Client: The target is the NlpE-like protein from Pontibacter: MKNLLYTTILILMSTLAFSGCQNNADSNEETAEATLIWSGEYMVDGCGFEVEIDGKRFKPENENEIDAAFKVEGELPVIITYEKLGRQLDIRCGLSTQSRAMDAIRIITVKKRT

The starting minibinder is: NPIKRRIKKIIKKAKKRAEIIANNDPSREELERFKMMLEYVIKVAKKNIKKLSKEERKALKYFEKIYAFLSKLLQ

Computed backbone of the complex, before any changes:
């Protein structure tokens, strides 16, 4: 039932929001120079946002919270404050069925370096 | 204008996919993906119809025709 799936998603999102009502965990935040990569919208064959930190690619779980001004195709040098989530996200490009499991982060702030 | 830039990019992506489809023997899955892409592009473009250039409005008309054809082909 589509309504049950929608209801389940809303409950899960409400639970996550409740758990994260405290602003920014103190010792889990890291700040680093990074590369923010926008590969286009999922619906038109894009892969969304990815972040490269120290040569490793991460998937932001909250990529929908990144300001639309950053949606410029290519690589953008940034300073990022983030949390490593200790789990992977498998978010596929467009409608591809090809696995794209990547280590997940939560972005707290993003600033253009130049 | 961020909305105009977005519209230009998604139309360009759809044109590129159309060219790939036209120049290759596409699978049913590739045609279904293209139909879904066109549905999305048409929806966004129509929502912002006043912001489209003349060329982009012409492209929208072609996308609508292709979408109708794919809908009949794929049932």
């Amino acid at each position: 039932m589509k309504n049950l799936l929608y209801t389940t998603i809303l409950i899960l999102m409400s639970t996550l929001a409740f758990s994260g009502c405290q602003n920014n965990a103190d010792s889990n935040e890291e700040t680093a120079e990074a590369t923010l990569i926008w590969s286009g919208e999922y619906m038109v064959d894009g892969c969304g946002f990815e972040v490269e930190i120290d040569g490793k690619r991460f998937k932001p779980e909250n990529e929908n919270e990144i300001d639309a001004a950053f949606k410029v195709e290519g690589e953008l040098p940034v300073i990022i404050t983030y949390e490593k989530l200790g789990r992977q996200l498998d978010i596929r490009c467009g409608l591809s069925t090809q696995s794209r499991a990547m280590d997940a982060i939560r972005i707290i702030t993003v600033k253009k370096r130049t | 204008n961020p909305i105009k830039r977005r519209i230009k990019k998604i139309i360009k992506k759809a044109k590129k996919r159309a060219e790939i489809i036209a120049n290759n023997d596409p699978s049913r899955e590739e045609l279904e993906r293209f139909k879904m892409m066109l549905e999305y592009v048409i929806k966004v473009a129509k929502k912002n119809i006043k912001k489209l250039s003349k060329e982009e409005r012409k492209a929208l008309k072609y996308f609508e025709k292709i979408y109708a054809f794919l809908s009949k082909l794929l049932q």

Consultant: All structures and binding effects here are computed predictions, with no experimental measurements behind them.

Client: In the binder's first helix, Arg6 forms a salt bridge with target Glu41, and Lys9 grazes target Glu73. In its second, Tyr40 hydrogen-bonds to Glu41 and rests on target Met43 and Val44. Does p.Arg6Leu/p.Lys9Gln/p.Tyr40Trp improve binding?

Consultant: Yes, predicted binding goes up, making this the template for further substitutions. Leu6 meets target Lys71, Gln9 hydrogen-bonds to target Trp38, and Trp40 covers Glu41, Met43 and Val44. Binder Pro2 and Arg5 also engage the target around Ala69. Broader packing may outweigh the lost polar bonds, though no substitution can be credited alone.

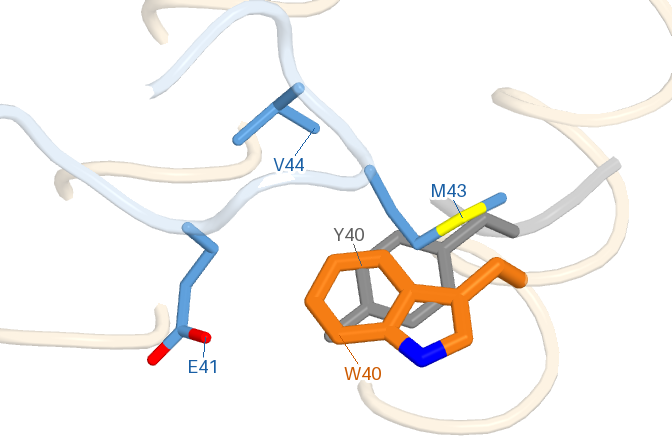
Binder p.Tyr40Trp beside target Glu41, Met43 and Val44, with the old side chain gray, the new one orange and target residues blue. Only one of the repeated predictions is pictured each time, with dashes for its possible hydrogen bonds; the text goes by what most predictions agree on, which may be fewer bonds.

Client: Binder Gln9 bonds to Trp38, while Lys13, a turn along, touches target Val44 and pairs with Glu73. How do you rate p.Gln9His/p.Lys13Leu for affinity?

Consultant: Strongly negative in the prediction. No reliable binding arrangement emerges, perhaps because both polar links are disturbed together.

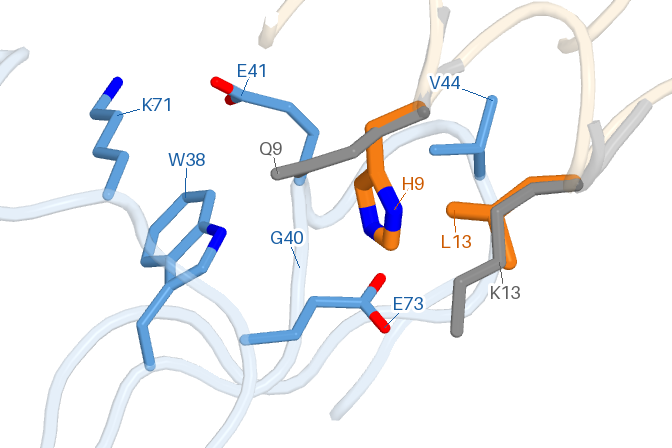
Binder p.Gln9His/p.Lys13Leu laid onto the template's pose, near target Trp38, Val44 and Glu73.

Client: Lys12, in the binder's first helix, has no lasting target contact. Does p.Lys12Arg outperform the template?

Consultant: Yes, it is predicted to, and it is kept. Arg12 forms a salt bridge with target Glu73, probably because its broad guanidinium group reaches the carboxylate more readily.

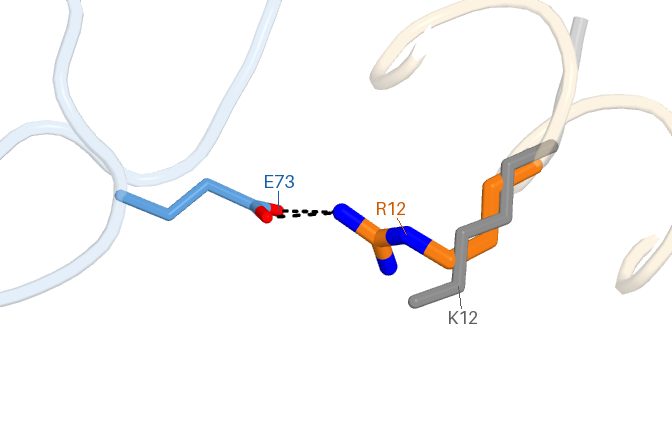
Binder p.Lys12Arg with target Glu73.

Client: Arg33, in the binder's second helix, leans on target Leu95. What does p.Arg33Ile do?

Consultant: It sharply weakens predicted binding, leaving no dependable pose. Short, branched isoleucine may be unable to reach that loop as arginine does.

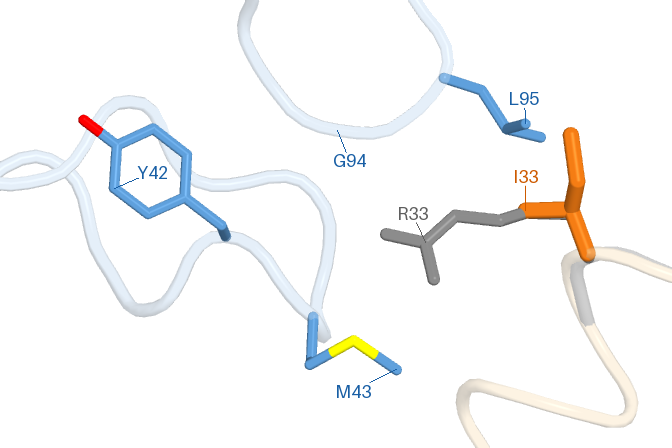
Binder p.Arg33Ile overlaid on the template's pose, near target Met43 and Leu95.

Client: Binder Lys13 contacts target Val44 and Glu73. Does p.Lys13Ser make it bind better?

Consultant: No, it is predicted to bind worse. Ser13 still touches Val44, but the salt bridge to Glu73 disappears, which likely explains the decline.

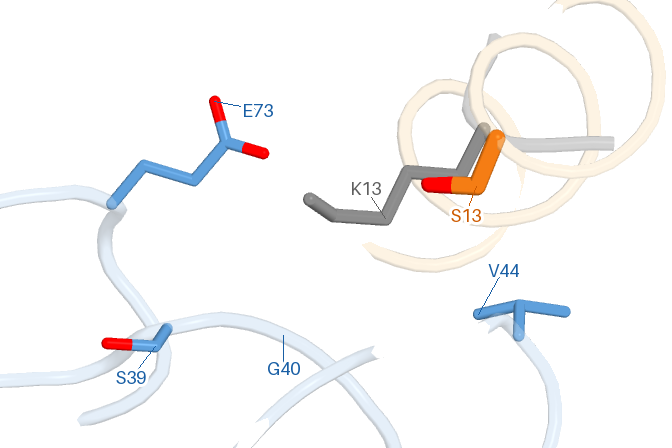
Binder p.Lys13Ser with target Val44 and Glu73.

Client: Binder Arg5 hydrogen-bonds to the backbone of target Ala69. Binder Ile10 sits against target Val44, which the second helix's Val41 only brushes. How does p.Arg5Lys/p.Ile10Met/p.Val41His rate?

Consultant: Very negative, by prediction. The binder cannot be placed with confidence, and a lost hydrogen bond or disrupted packing could each be responsible.

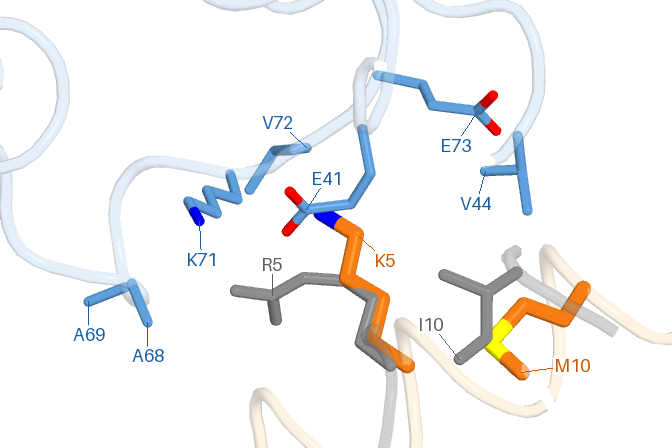
Binder p.Arg5Lys/p.Ile10Met on the template's pose, near target Glu41, Val44 and Ala69.

Client: Along the binder's first helix, Leu6 touches target Lys71, Gln9 bonds to Trp38, and Arg17 pairs with target Asp45. Does p.Leu6Val/p.Gln9Met/p.Arg17Glu beat the template?

Consultant: No, it is expected to underperform badly, and its position is unresolved. Glutamate could repel Asp45, and methionine lacks glutamine's amide, but their effects are not separated.

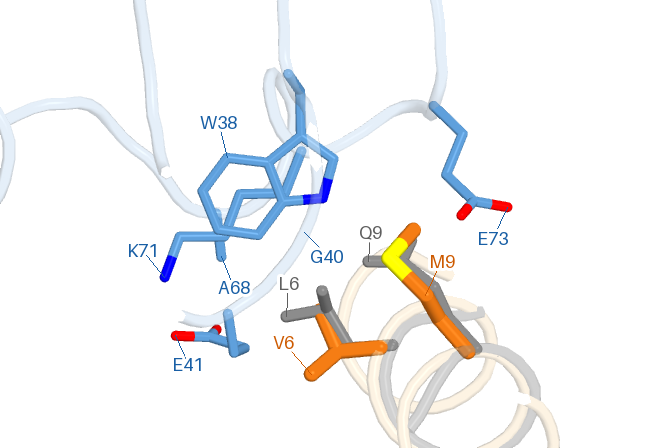
Binder p.Leu6Val/p.Gln9Met on the template's pose, near target Trp38, Lys71 and Glu73.

Client: What does p.Arg17Gln alone do, given that salt bridge to target Asp45?

Consultant: It greatly weakens computed binding, with no convincing pose. A neutral amide apparently cannot replace the positive charge facing Asp45.

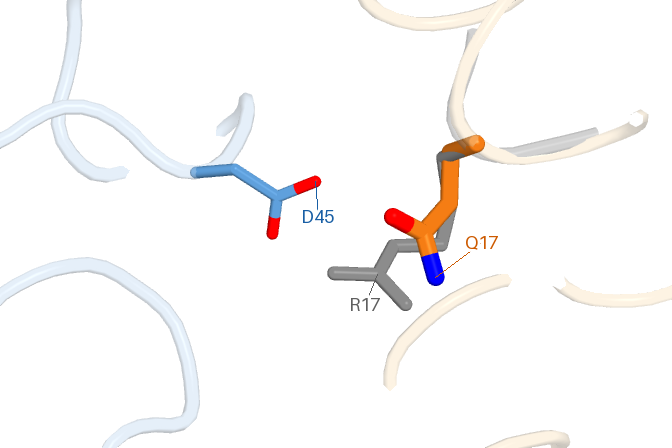
Binder p.Arg17Gln on the template's pose, near target Asp45.

Client: Binder Arg17 pairs with Asp45, and Met37 in the second helix lies against target Val44. Does p.Arg17Lys/p.Met37Phe help?

Consultant: No, predicted binding is far worse, and no clear complex forms. The charge is preserved, so lysine's different geometry or the rigid phenyl ring may be at fault.

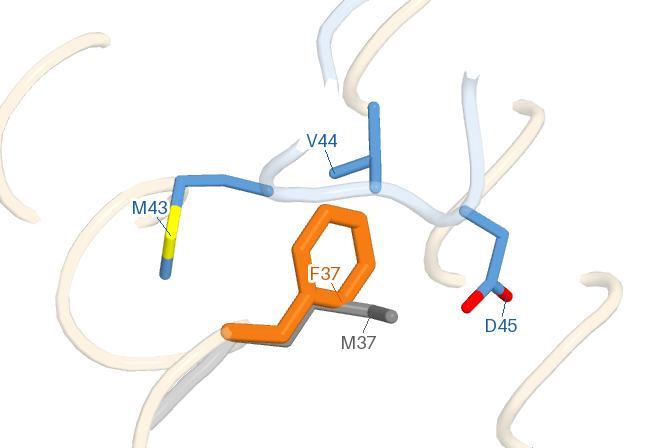
Binder p.Met37Phe on the template's pose, near target Met43, Val44 and Asp45.

Client: Binder Lys13 still rests on Val44 and pairs with Glu73. Is p.Lys13Arg positive, negative or null?

Consultant: Positive, as modelled, and it joins the template. Arg13 retains those contacts and adds hydrogen bonds to the backbone of target Ser39, Val44 and Asp45. Its extra donor groups seem well suited to this stretch.

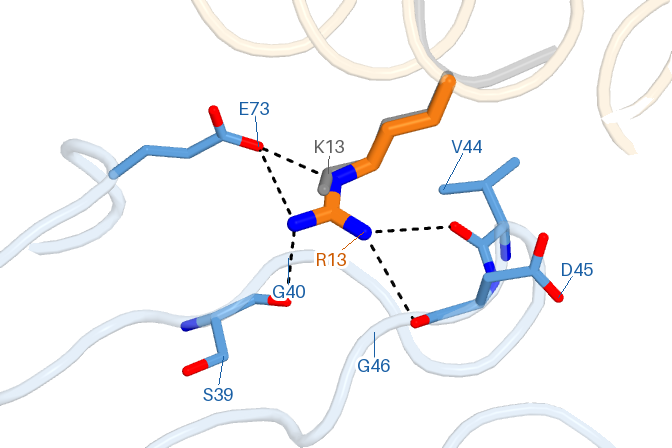
Binder p.Lys13Arg with target Ser39, Val44, Asp45 and Glu73.

Client: Neither Ile3 nor Ile21, in the binder's first helix, steadily touches the target. Does p.Ile3Met/p.Ile21Val outperform the template?

Consultant: Yes, in the prediction it does, and both carry forward. Neither new residue makes a stable contact either, so the contacts do not explain the gain.

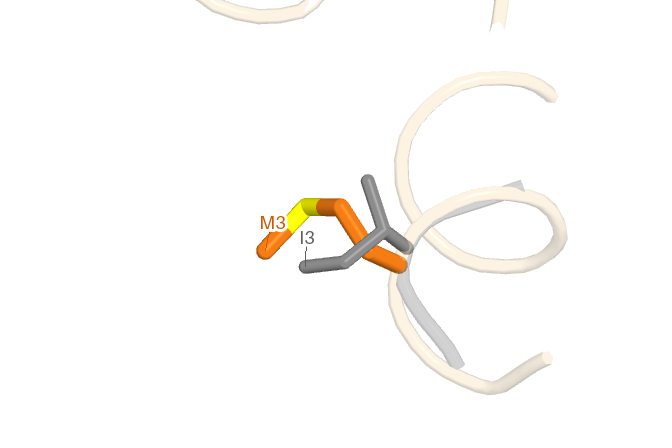
Binder p.Ile3Met, with no target residue close enough to draw.

Client: Binder Gln9 now hydrogen-bonds to target Trp38 and the Lys71 backbone, and lies against Glu73. What does p.Gln9Glu do?

Consultant: It severely weakens modelled binding, and the pose becomes uncertain. Glutamate has a similar shape, but loses the amide's donor group and probably puts negative charge beside Glu73.

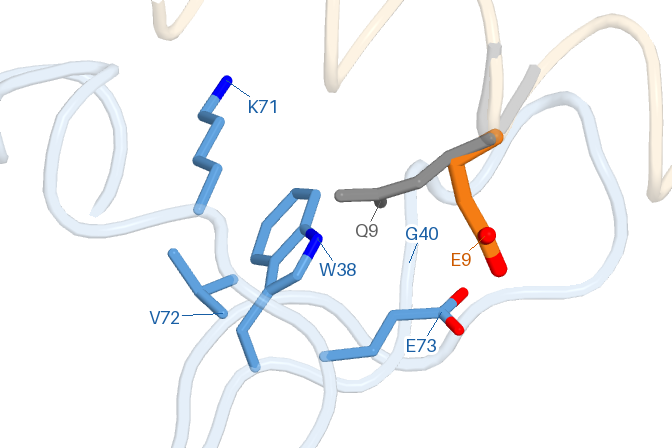
Binder p.Gln9Glu on the template's pose, near target Trp38, Lys71 and Glu73.

Client: Back to binder Arg17, the partner of Asp45: does p.Arg17Lys alone improve binding?

Consultant: No, predicted binding drops. Lys17 keeps the salt bridge, but binder Arg13 loses its hydrogen bond to the Asp45 backbone. Arginine at 17 may help hold that neighbouring interaction in place.

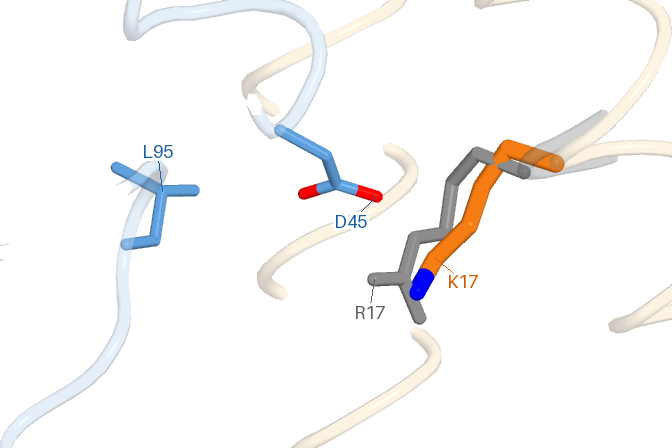
Binder p.Arg17Lys with target Asp45 and Leu95.

Client: Binder Gln9 bonds to Trp38 and Lys71, while Ile10 fits against target Glu41 and Val44. How would you rate p.Gln9Asn/p.Ile10Ala?

Consultant: Heavily negative for predicted affinity. Asn9 only skims Glu73, and Ala10 hardly reaches Val44. The binder shifts, with its Leu6 leaving Lys71 and its Arg5 bonding to that residue's backbone. The new side chains seem too short.

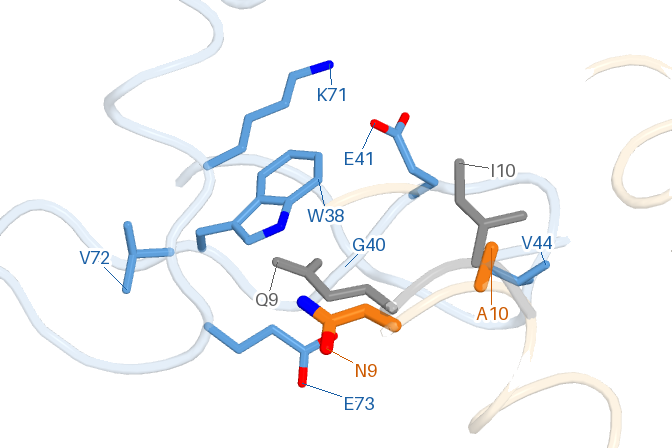
Binder p.Gln9Asn/p.Ile10Ala with target Trp38, Val44, Lys71 and Glu73.

Client: With binder Ile10 against Glu41 and Val44, does p.Ile10Met do better than the template?

Consultant: No, it is predicted to do much worse. Met10 scarcely meets Val44, and binder Pro2 leaves target Ala69, although Arg5 gains a bond to the Lys71 backbone. Isoleucine's branched shape probably fits better than a flexible chain.

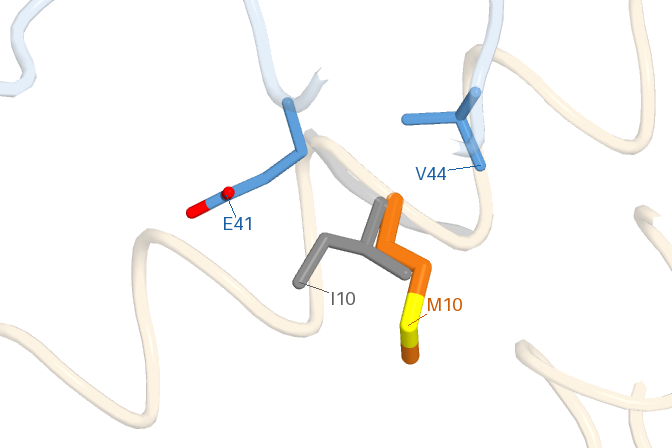
Binder p.Ile10Met with target Glu41 and Val44.

Client: Binder Val41 makes only glancing contact with target Val44. What is the effect of p.Val41Leu?

Consultant: Expected binding falls steeply, with no trustworthy pose. So slight a contact hardly explains this, though leucine might disturb packing between the binder's helices.

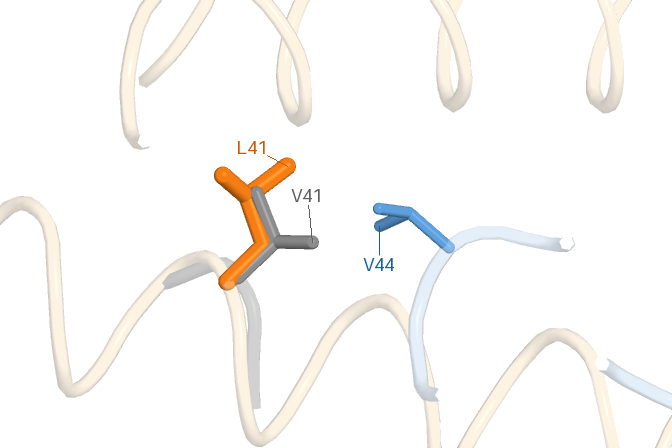
Binder p.Val41Leu on the template's pose, near target Val44.

Client: Binder Gln9 holds its contacts with Trp38, Lys71 and Glu73. Does p.Gln9Phe bind better?

Consultant: No, it is predicted to bind far worse, without a settled placement. Phenylalanine cannot make the amide's hydrogen bonds and may crowd the site.

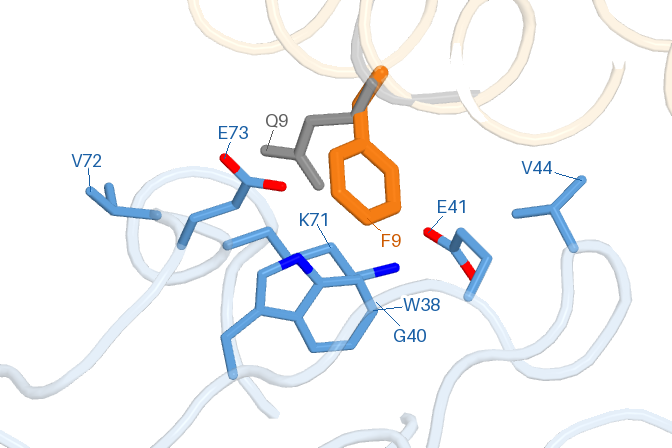
Binder p.Gln9Phe on the template's pose, near target Trp38, Lys71 and Glu73.

Client: Which design comes out best across the rounds?

Consultant: The template carrying p.Ile3Met/p.Arg6Leu/p.Lys9Gln/p.Lys12Arg/p.Lys13Arg/p.Ile21Val/p.Tyr40Trp has a confidently modelled interface and is predicted to bind far better than the start: NPMKRLIKQIIRRAKKRAEIVANNDPSREELERFKMMLEWVIKVAKKNIKKLSKEERKALKYFEKIYAFLSKLLQ

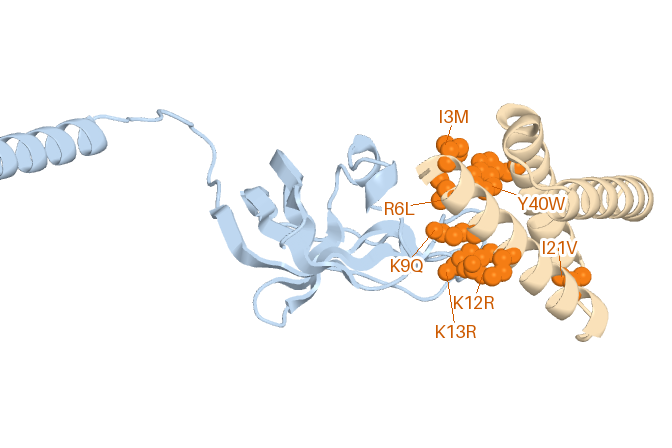
The final complex, with the target pale blue, the binder pale orange and side chains that differ from the start as orange spheres.

Client: What does this target want from a binder?

Consultant: The predictions favor arginines facing its acidic loops: binder positions 12 and 13 toward Glu73, with 13 also bonding to target backbone, and 17 toward Asp45. Lysine does less well at each. They also favor glutamine at 9, bonding to target Trp38 and Lys71.

Around target Val44, the favored design packs hydrophobic Ile10, Met37 and Trp40. At the edges, binder Pro2, Arg5 and Leu6 meet the target between Ala68 and Val72, and binder Arg33 rests on Leu95.

The predictions argue against removing positive charge at binder positions 13 or 17, putting an acid or aromatic ring at 9, or using isoleucine at 33. Even mild-looking swaps, methionine at 10 and leucine at 41, are strongly disfavored.